# Design review: a nanobody against a Spirochaetota anti-sigma factor antagonist

The binder covers a mostly helical face of an anti-sigma factor antagonist from unclassified Spirochaetota, where hydrophobic side chains lie among polar and charged ones.

Target sequence: MVMRMKVSSEKKEKYTLISVKGTLSIENISPFEALLNKTVEEKSHILIDLSELTFIDSSSLGIIVVYFTKSERNERNFALLNVNPDIMQMFRITGLDKRIKIFRDDREAEAALGLGS

Starting nanobody, numbered sequentially along its chain: QVQLVESGGGLVQAGGSLRLSCAASGRTFSIDVLGWFRQAQGKEREFVATIHLSDGKIYYTNSVKGRFTISRDDATNTVYLQMNSLKPEDTAIYYCAAIRLRDDYLTRIYLIKFYWGQGTQVTVSS

The two are predicted to dock like this:
């Protein structure tokens, strides 16, 4: 069964906001990966809104790490927003919460990263 | 490669106890996290309990706190899950997991890799 997922992006003045809804798994990740790749190739700062993400598998975590690494190489911010407690547990148990910045919302991230208008 | 062998599953009445064990072997020197996940029929595989090997931090999913205890034997790379006060909703295949986090600061590559055992069935009857 193909898991339902929607991804979108919005270009802001100083960063690109990517929003993910539903579930992320190896079966449905291609549109998210394509958008990440495009945004990283544009050398944009990236904030990813996970407020409507309900599940993430281990393979999808690996993809996030790949694009986080590429953003760091470009000296660009890569951060996550609105991570609910169940999803946050996956970042904590893997230790990724110590590497990838996670903010409550876009305003907190903008203030902390200097990405506000 | 890392090999993970689970044991200790079985059938138990509600309120009972089981102890799972998992021996990690192979290229284990770079494993950062050992622990347990479970998958009930028709559901996604979920985190149960983990130990971070560098600092000993332990995490439990909320539904098992106070009932399950994770521990390890440092000398043998063996991790245990003591499961007390078992409930029918704990019925699942329990998987040992090892997680490798690699940070190659020279190339600035960060990698995460999950290793899984074959699983051991735990069935809790009411």
């Amino acid at each position: 069964m193909v898991m339902r997922m929607k991804v979108s992006s919005e270009k802001k003045e100083k960063y690109t906001l990517i929003s993910v809804k539903g579930t992320l798994s190896i079966e449905n990740i291609s549109p998210f990966e394509a958008l990440l790749n495009k945004t990283v190739e544009e050398k944009s700062h990236i904030l990813i809104d996970l407020s409507e993400l309900t599940f993430i598998d281990s393979s999808s975590l690996g993809i996030i790490v790949v694009y986080f690494t590429k953003s760091e190489r470009n000296e660009r911010n890569f951060a996550l927003l609105n991570v609910n407690p169940d999803i946050m547990q996956m970042f904590r148990i893997t230790g990724l919460d110590k590497r990838i910045k996670i903010f409550r919302d876009d305003r907190e991230a903008e203030a902390a990263l200097g990405l506000g208008s | 490669q890392v090999q993970l062998v689970e044991s200790g599953g079985g059938l138990v009445q509600a309120g009972g106890s089981l102890r799972l064990s998992c021996a990690a072997s192979g290229r284990t020197f770079s494993i950062d996290v050992l622990g347990w996940f479970r998958q009930a029929q028709g559901k996604e595989r979920e985190f149960v309990a983990t130990i971070h090997l560098s600092d000993g931090k332990i995490y439990y999913t909320n539904s098992v706190k106070g009932r399950f205890t994770i521990s390890r034997d440092d000398a043998t790379n063996t991790v245990y899950l003591q499961m007390n006060s078992l409930k029918p909703e704990d019925t699942a295949i329990y998987y040992c997991a090892a997680i490798r986090l690699r940070d190659d600061y020279l190339t600035r590559i960060y990698l995460i890799k999950f290793y899984w055992g074959q699983g051991t069935q735990v069935t809790v009857s009411s």

The nanobody's framework and CDR2 gather around target M90, R92 and I93. CDR3 covers target L61, V65, T94 and L96 and reaches the charged E72, R73 and R99. Every structure and binding outcome here is computed, not measured. Each trial modifies the parent, meaning the best design so far.

## Trial 1: D103T and I112S

In CDR3, D103 forms a salt bridge with target R99, and I112 rests against target V65, T94 and L96. With both replaced, predicted binding is greatly reduced. The variant has no reliable placement. Losing a charge pair and a hydrophobic contact could each contribute.

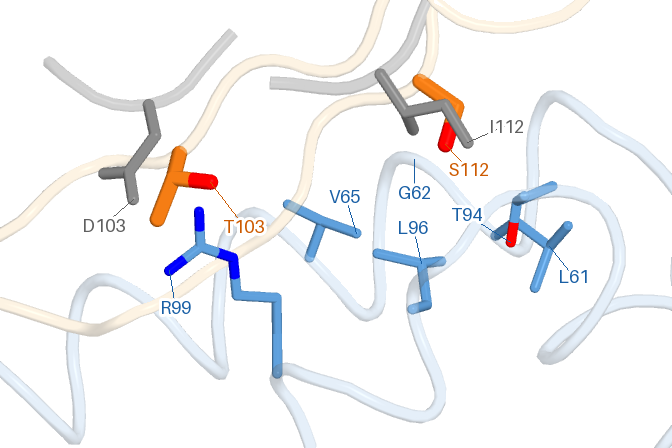
I112S and D103T laid onto the parent's pose near target V65, T94, L96 and R99, with old side chains gray, new ones orange and target residues blue. These views use one predicted model apiece and draw its polar contacts as dashes; the text counts only contacts that most of the models share.

## Trial 2: I112L

Binder I112, in contact with target V65, T94 and L96, becomes its isomer leucine. The replacement is predicted to strengthen binding, and this variant becomes the parent. L112 meets target L61, V65 and T94, while binder I99 gains target T94 and binder L101 gains target G95 and L96. Branching farther from the backbone probably lets the surrounding loop settle more closely.

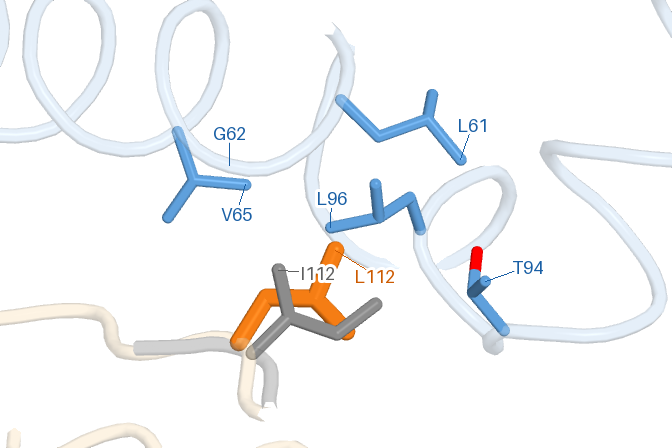
I112L among target L61, G62, V65, T94 and L96.

## Trial 3: I99V and Y110R

CDR3 residue I99 touches target T94. Binder Y110 lies against target F68, T69 and E72, with a backbone hydrogen bond to T69. The variant is expected to be a much weaker binder. V99 only grazes T94. R110 keeps T69 and pairs with E72 but sits near target R99, whose salt bridge to binder D103 disappears. Looser packing and charge repulsion may both matter.

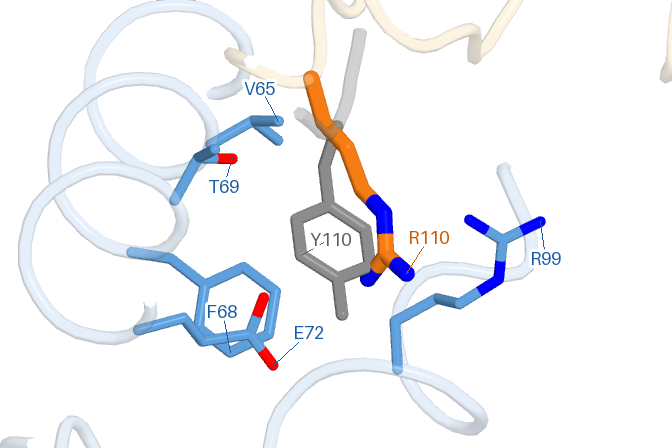
Y110R beside target F68, T69, E72 and R99.

## Trial 4: V33M and L112S

V33 in CDR1 just brushes target I93, whereas binder L112 contacts target L61, V65 and T94. The pair is predicted to destabilize the complex severely, and no dependable pose emerges. Serine seems too small and polar for this patch, although, as in trial 1, a second replacement clouds its role.

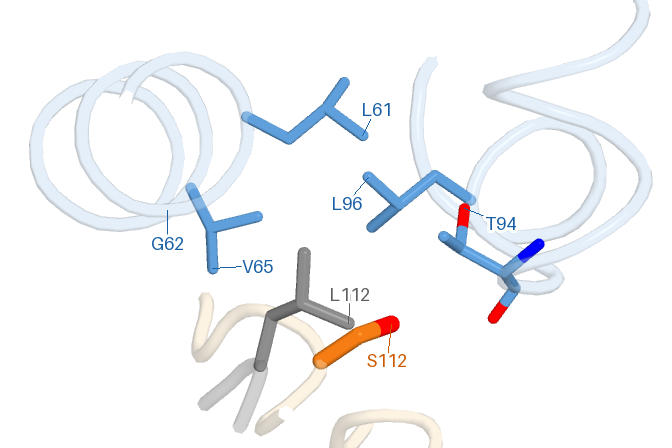
L112S laid onto the parent's pose, near target L61, V65 and T94.

## Trial 5: L101K and Y110V

Within CDR3, L101 covers target G95, L96 and R99, and Y110 covers target F68, T69 and E72. These replacements are expected to reduce affinity sharply. The binder's position becomes uncertain. Lysine would bring positive charge toward R99 and valine would fill less space than tyrosine, but their effects cannot be separated.

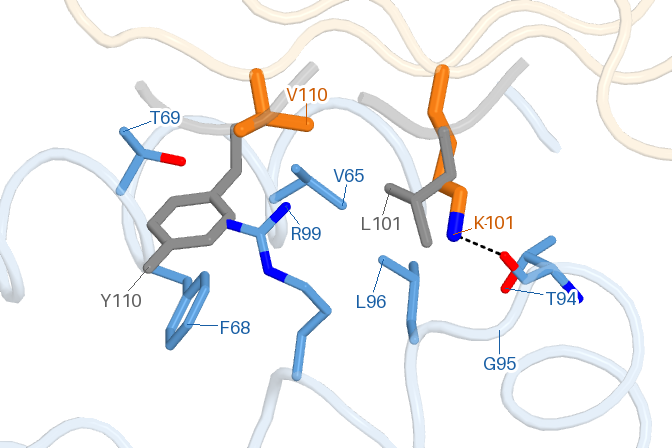
Y110V and L101K with target F68, T69, G95, L96 and R99.

## Trial 6: L112V

Valine replaces binder L112, which touches target L61, V65 and T94. Predicted binding is greatly reduced. V112 contacts target V65, T94 and L96 but misses L61, and binder L101 and Y110 lose some packing. Hydrophobicity alone appears insufficient here: the position probably needs leucine's reach and shape.

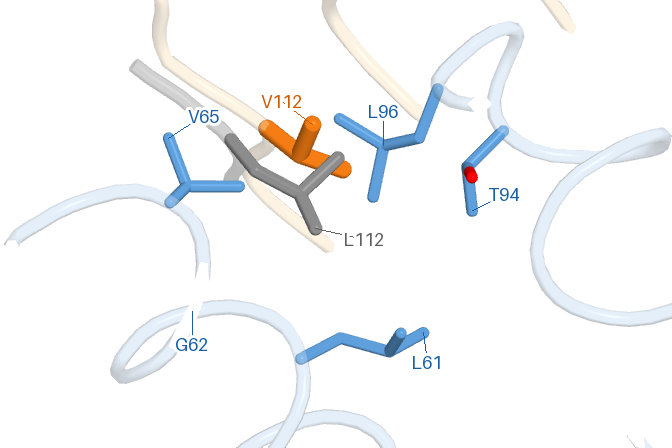
L112V among target L61, V65, T94 and L96.

## Trial 7: D103N and F114Y

Binder D103 pairs with target R99, and F114, late in CDR3, sits on target S58 and T94. Together the replacements are predicted to weaken binding substantially. Neutral N103 holds no lasting contact, and Y114 keeps only S58. A new salt bridge from binder D55 to target K98 does not compensate. The lost charge, the added hydroxyl or both may be responsible.

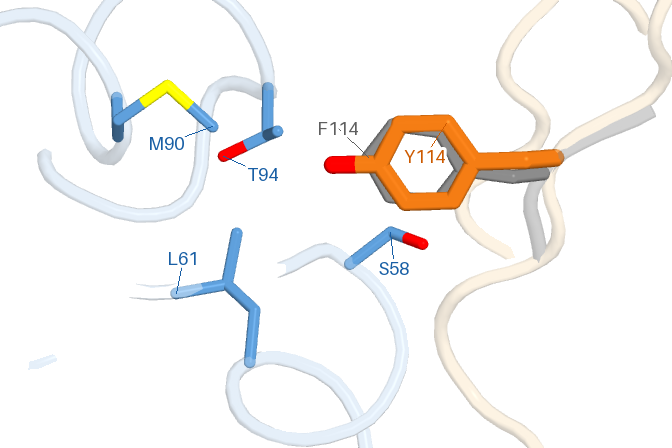
F114Y near target S58, L61, M90 and T94.

## Trial 8: Y59F

Y59 in CDR2, which lies along target R92 and I93, loses its hydroxyl. Predicted binding is essentially unchanged, and the parent keeps tyrosine. F59 makes the same contacts, suggesting that the ring does the work.

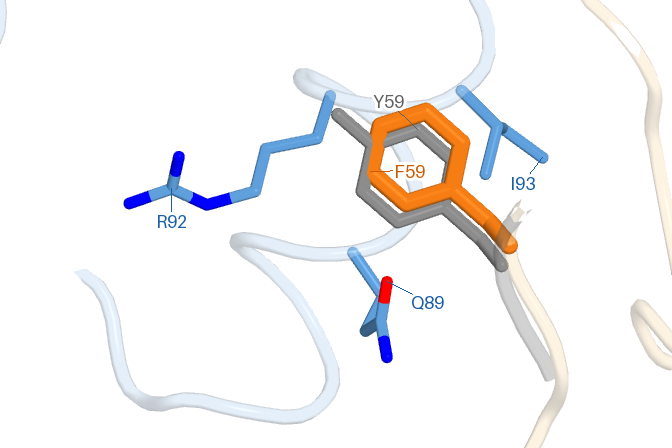
Y59F beside target Q89, R92 and I93.

## Trial 9: T50W and R108E

T50 in CDR2 touches target I93. R108 in CDR3 hydrogen-bonds to the backbone of target E72 and leans on target R73. A much weaker binder is expected, and the complex has no trustworthy pose. Tryptophan may crowd I93, and glutamate cannot donate arginine's side-chain hydrogen bond, but neither explanation is tested alone.

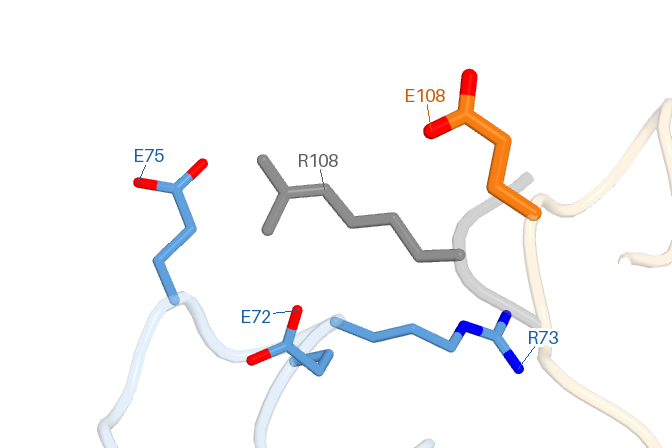
R108E laid onto the parent's pose, near target E72, R73 and E75.

## Trial 10: Y110R

Binder Y110, against target F68, T69 and E72, now changes by itself. The replacement is expected to reduce affinity. R110 forms a salt bridge with E72 but leaves F68 and approaches the like charge of target R99, probably a poor exchange. The larger loss in trial 3 suggests that I99V adds its own cost there.

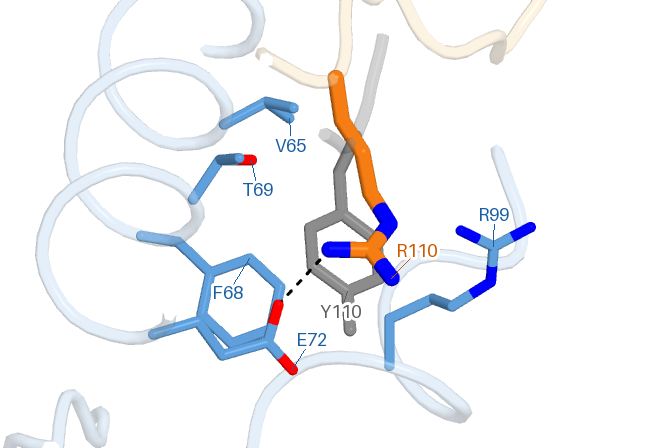
Y110R with target V65, F68, T69, E72 and R99.

## Trial 11: Y110R and L112I

Binder Y110 contacts target F68, T69 and E72, and binder L112 contacts target L61, V65 and T94. Replacing both is predicted to destabilize the complex. R110 now reaches target L96 and the T94 backbone, still close to target R99, while I112 retains only T94. Repulsion and thinner hydrophobic packing plausibly outweigh the new contacts.

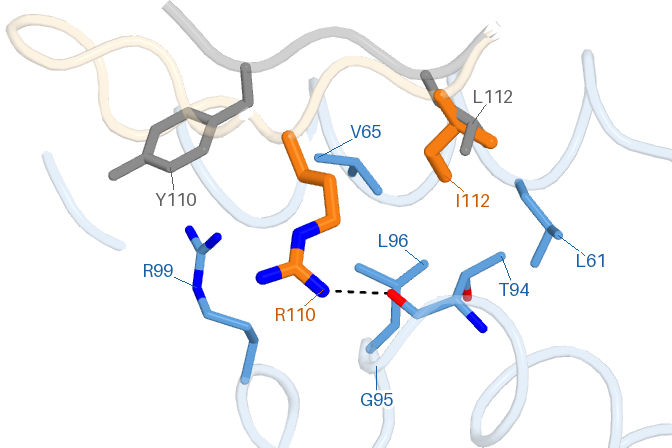
Y110R and L112I near target L61, V65, T94, L96 and R99, with the parent laid onto the new pose.

## Trial 12: T50I and D103L

Binder T50 rests on target I93, and binder D103 is the salt-bridge partner of target R99. Predicted binding is reduced. The pose shifts: I50 still touches I93, L103 has no stable contact, and binder D32 pairs with R99 instead. Binder H52 and Y59 lose their hold on I93, which may explain the decline. Either replacement could drive the shift.

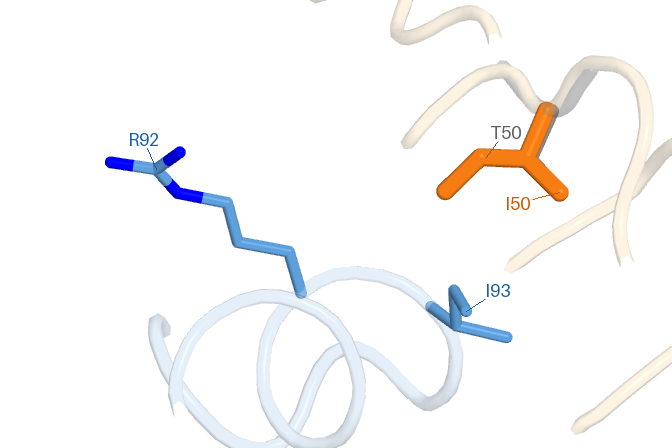
T50I beside target R92 and I93, with the parent laid onto the new pose.

## Trial 13: F114I

Isoleucine replaces binder F114, whose ring lies on target S58 and T94. This single replacement is predicted to weaken binding greatly. No reliable pose remains, so the reason is uncertain, but a branched aliphatic group probably cannot reproduce the ring's broad, flat contact.

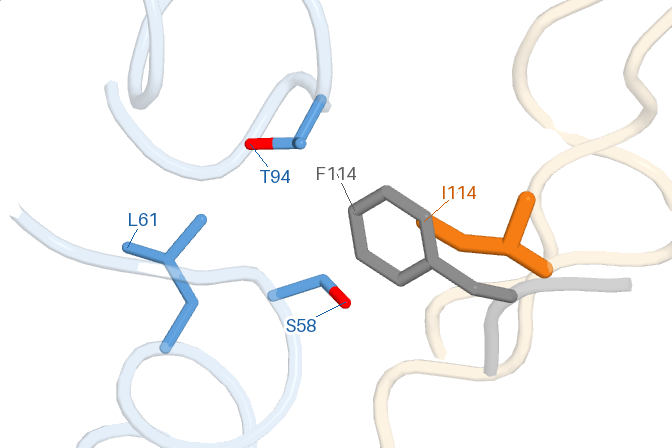
F114I near target S58, L61 and T94.

## Trial 14: D32N and I109V

D32 in CDR1 has no persistent target contact, and I109 in CDR3 touches target T69. Predicted binding is improved, and both replacements pass into the parent. N32 remains unengaged and V109 still touches T69, so the contacts do not explain the gain or show which replacement supplies it.

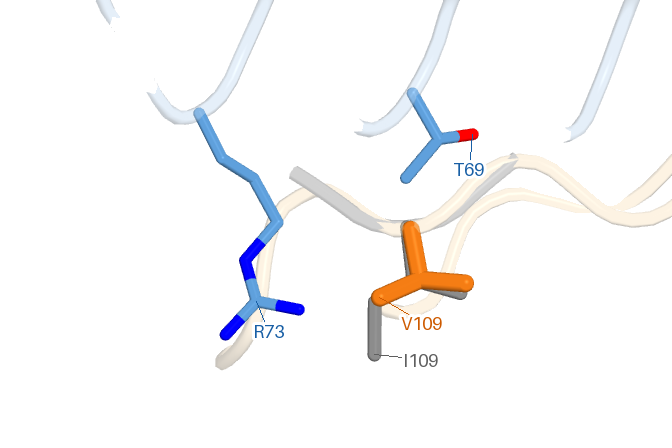
I109V beside target T69 and R73.

## Trial 15: T107S and R108N

In this parent's CDR3, T107 grazes target R73 and R108 forms a salt bridge with target E72. The variant is expected to be a weaker binder. S107 behaves much like threonine, while N108 only brushes target T69, E72 and R73. The missing charge pair is a plausible cause, though it is not isolated.

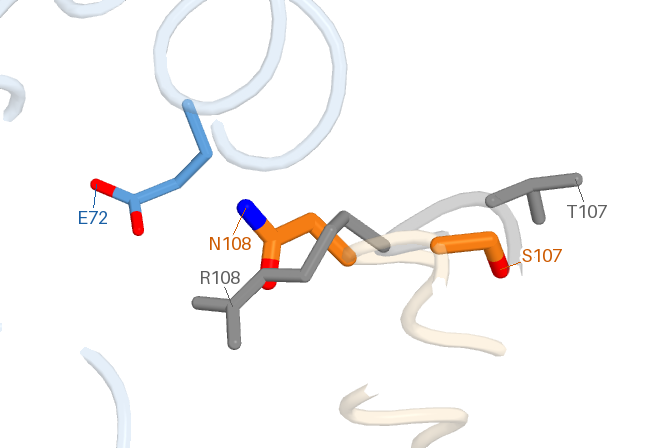
R108N and T107S with target E72.

## Trial 16: D55E and Y110L

D55 in CDR2 lacks a regular target partner. Binder Y110 now lies against target F68 and R99, with its backbone bonded to target T69. The replacements are expected to enhance affinity, and both are carried forward. L110 keeps those contacts and adds target V65, E55 lightly touches target K98, and binder R108 loses its bridge to target E72. Leucine may fit the hydrophobic surface better, but E55 could also contribute.

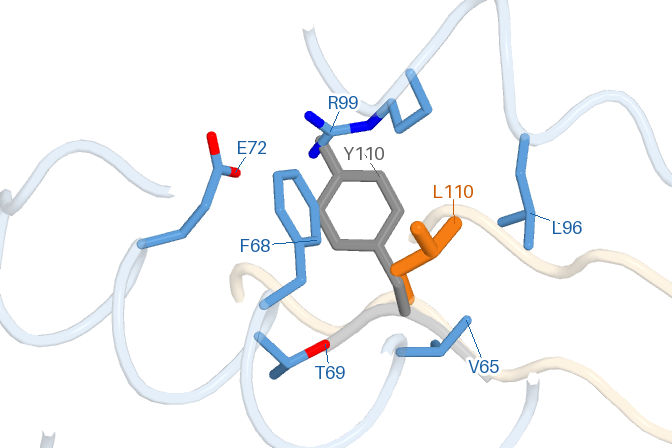
Y110L among target V65, F68, T69 and R99.

## Trial 17: I99V and F114A

Binder I99 and F114 both touch target T94, and F114 also meets target S58. Shrinking both is predicted to destabilize the complex severely, so the parent stands. The variant cannot be placed with confidence. Stripping packing from around T94 is a likely cause, consistent with trials 3 and 13.

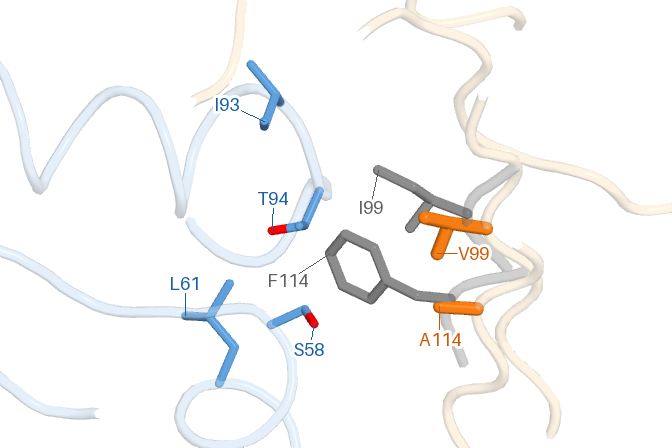
F114A and I99V laid onto the parent's pose, near target S58, L61, I93 and T94.

## The resulting design

The best design comes from trial 16 and carries D32N, D55E, I109V, Y110L and I112L. Its predicted binding is greatly improved over the start, and its interface is modelled with confidence.

Final sequence: QVQLVESGGGLVQAGGSLRLSCAASGRTFSINVLGWFRQAQGKEREFVATIHLSEGKIYYTNSVKGRFTISRDDATNTVYLQMNSLKPEDTAIYYCAAIRLRDDYLTRVLLLKFYWGQGTQVTVSS

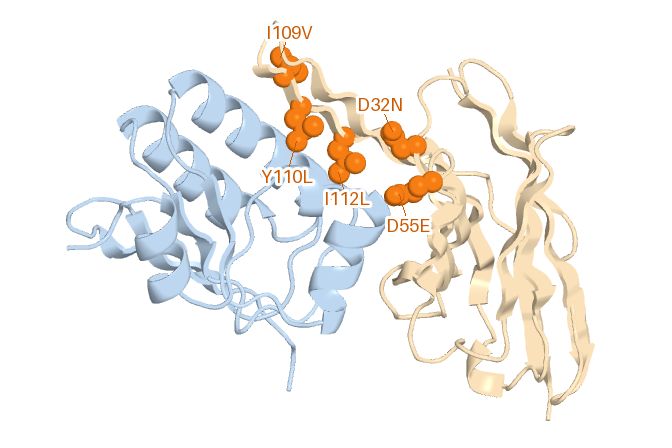
The whole final complex, with the target pale blue, the binder pale orange and side chains that differ from the start as orange spheres.

## What this target wants from a binder

The predictions favor closely fitted hydrophobic CDR3 side chains over target L61, V65, F68, T94 and L96. Single replacements give the clearest evidence: binder position 112 prefers leucine to isoleucine or valine, and 114 prefers phenylalanine to isoleucine. Paired replacements support I99, L101 and L110 in the binder less directly.

Around target I93, the modelled interface rests on binder F37, F47, T50, H52 and Y59, where phenylalanine also serves. At the charged edge, the favored designs keep acidic D103 facing target R99 and basic R108 near target E72 or, in the final design, E75.

The predictions argue against arginine at binder position 110, close to target R99, and against shortening 99 or 112. Lysine at 101, serine at 112, tyrosine at 114 and larger residues at 50 are also suspect, though tested only in pairs. A new salt bridge is not enough to improve predicted binding when it comes with lost hydrophobic packing.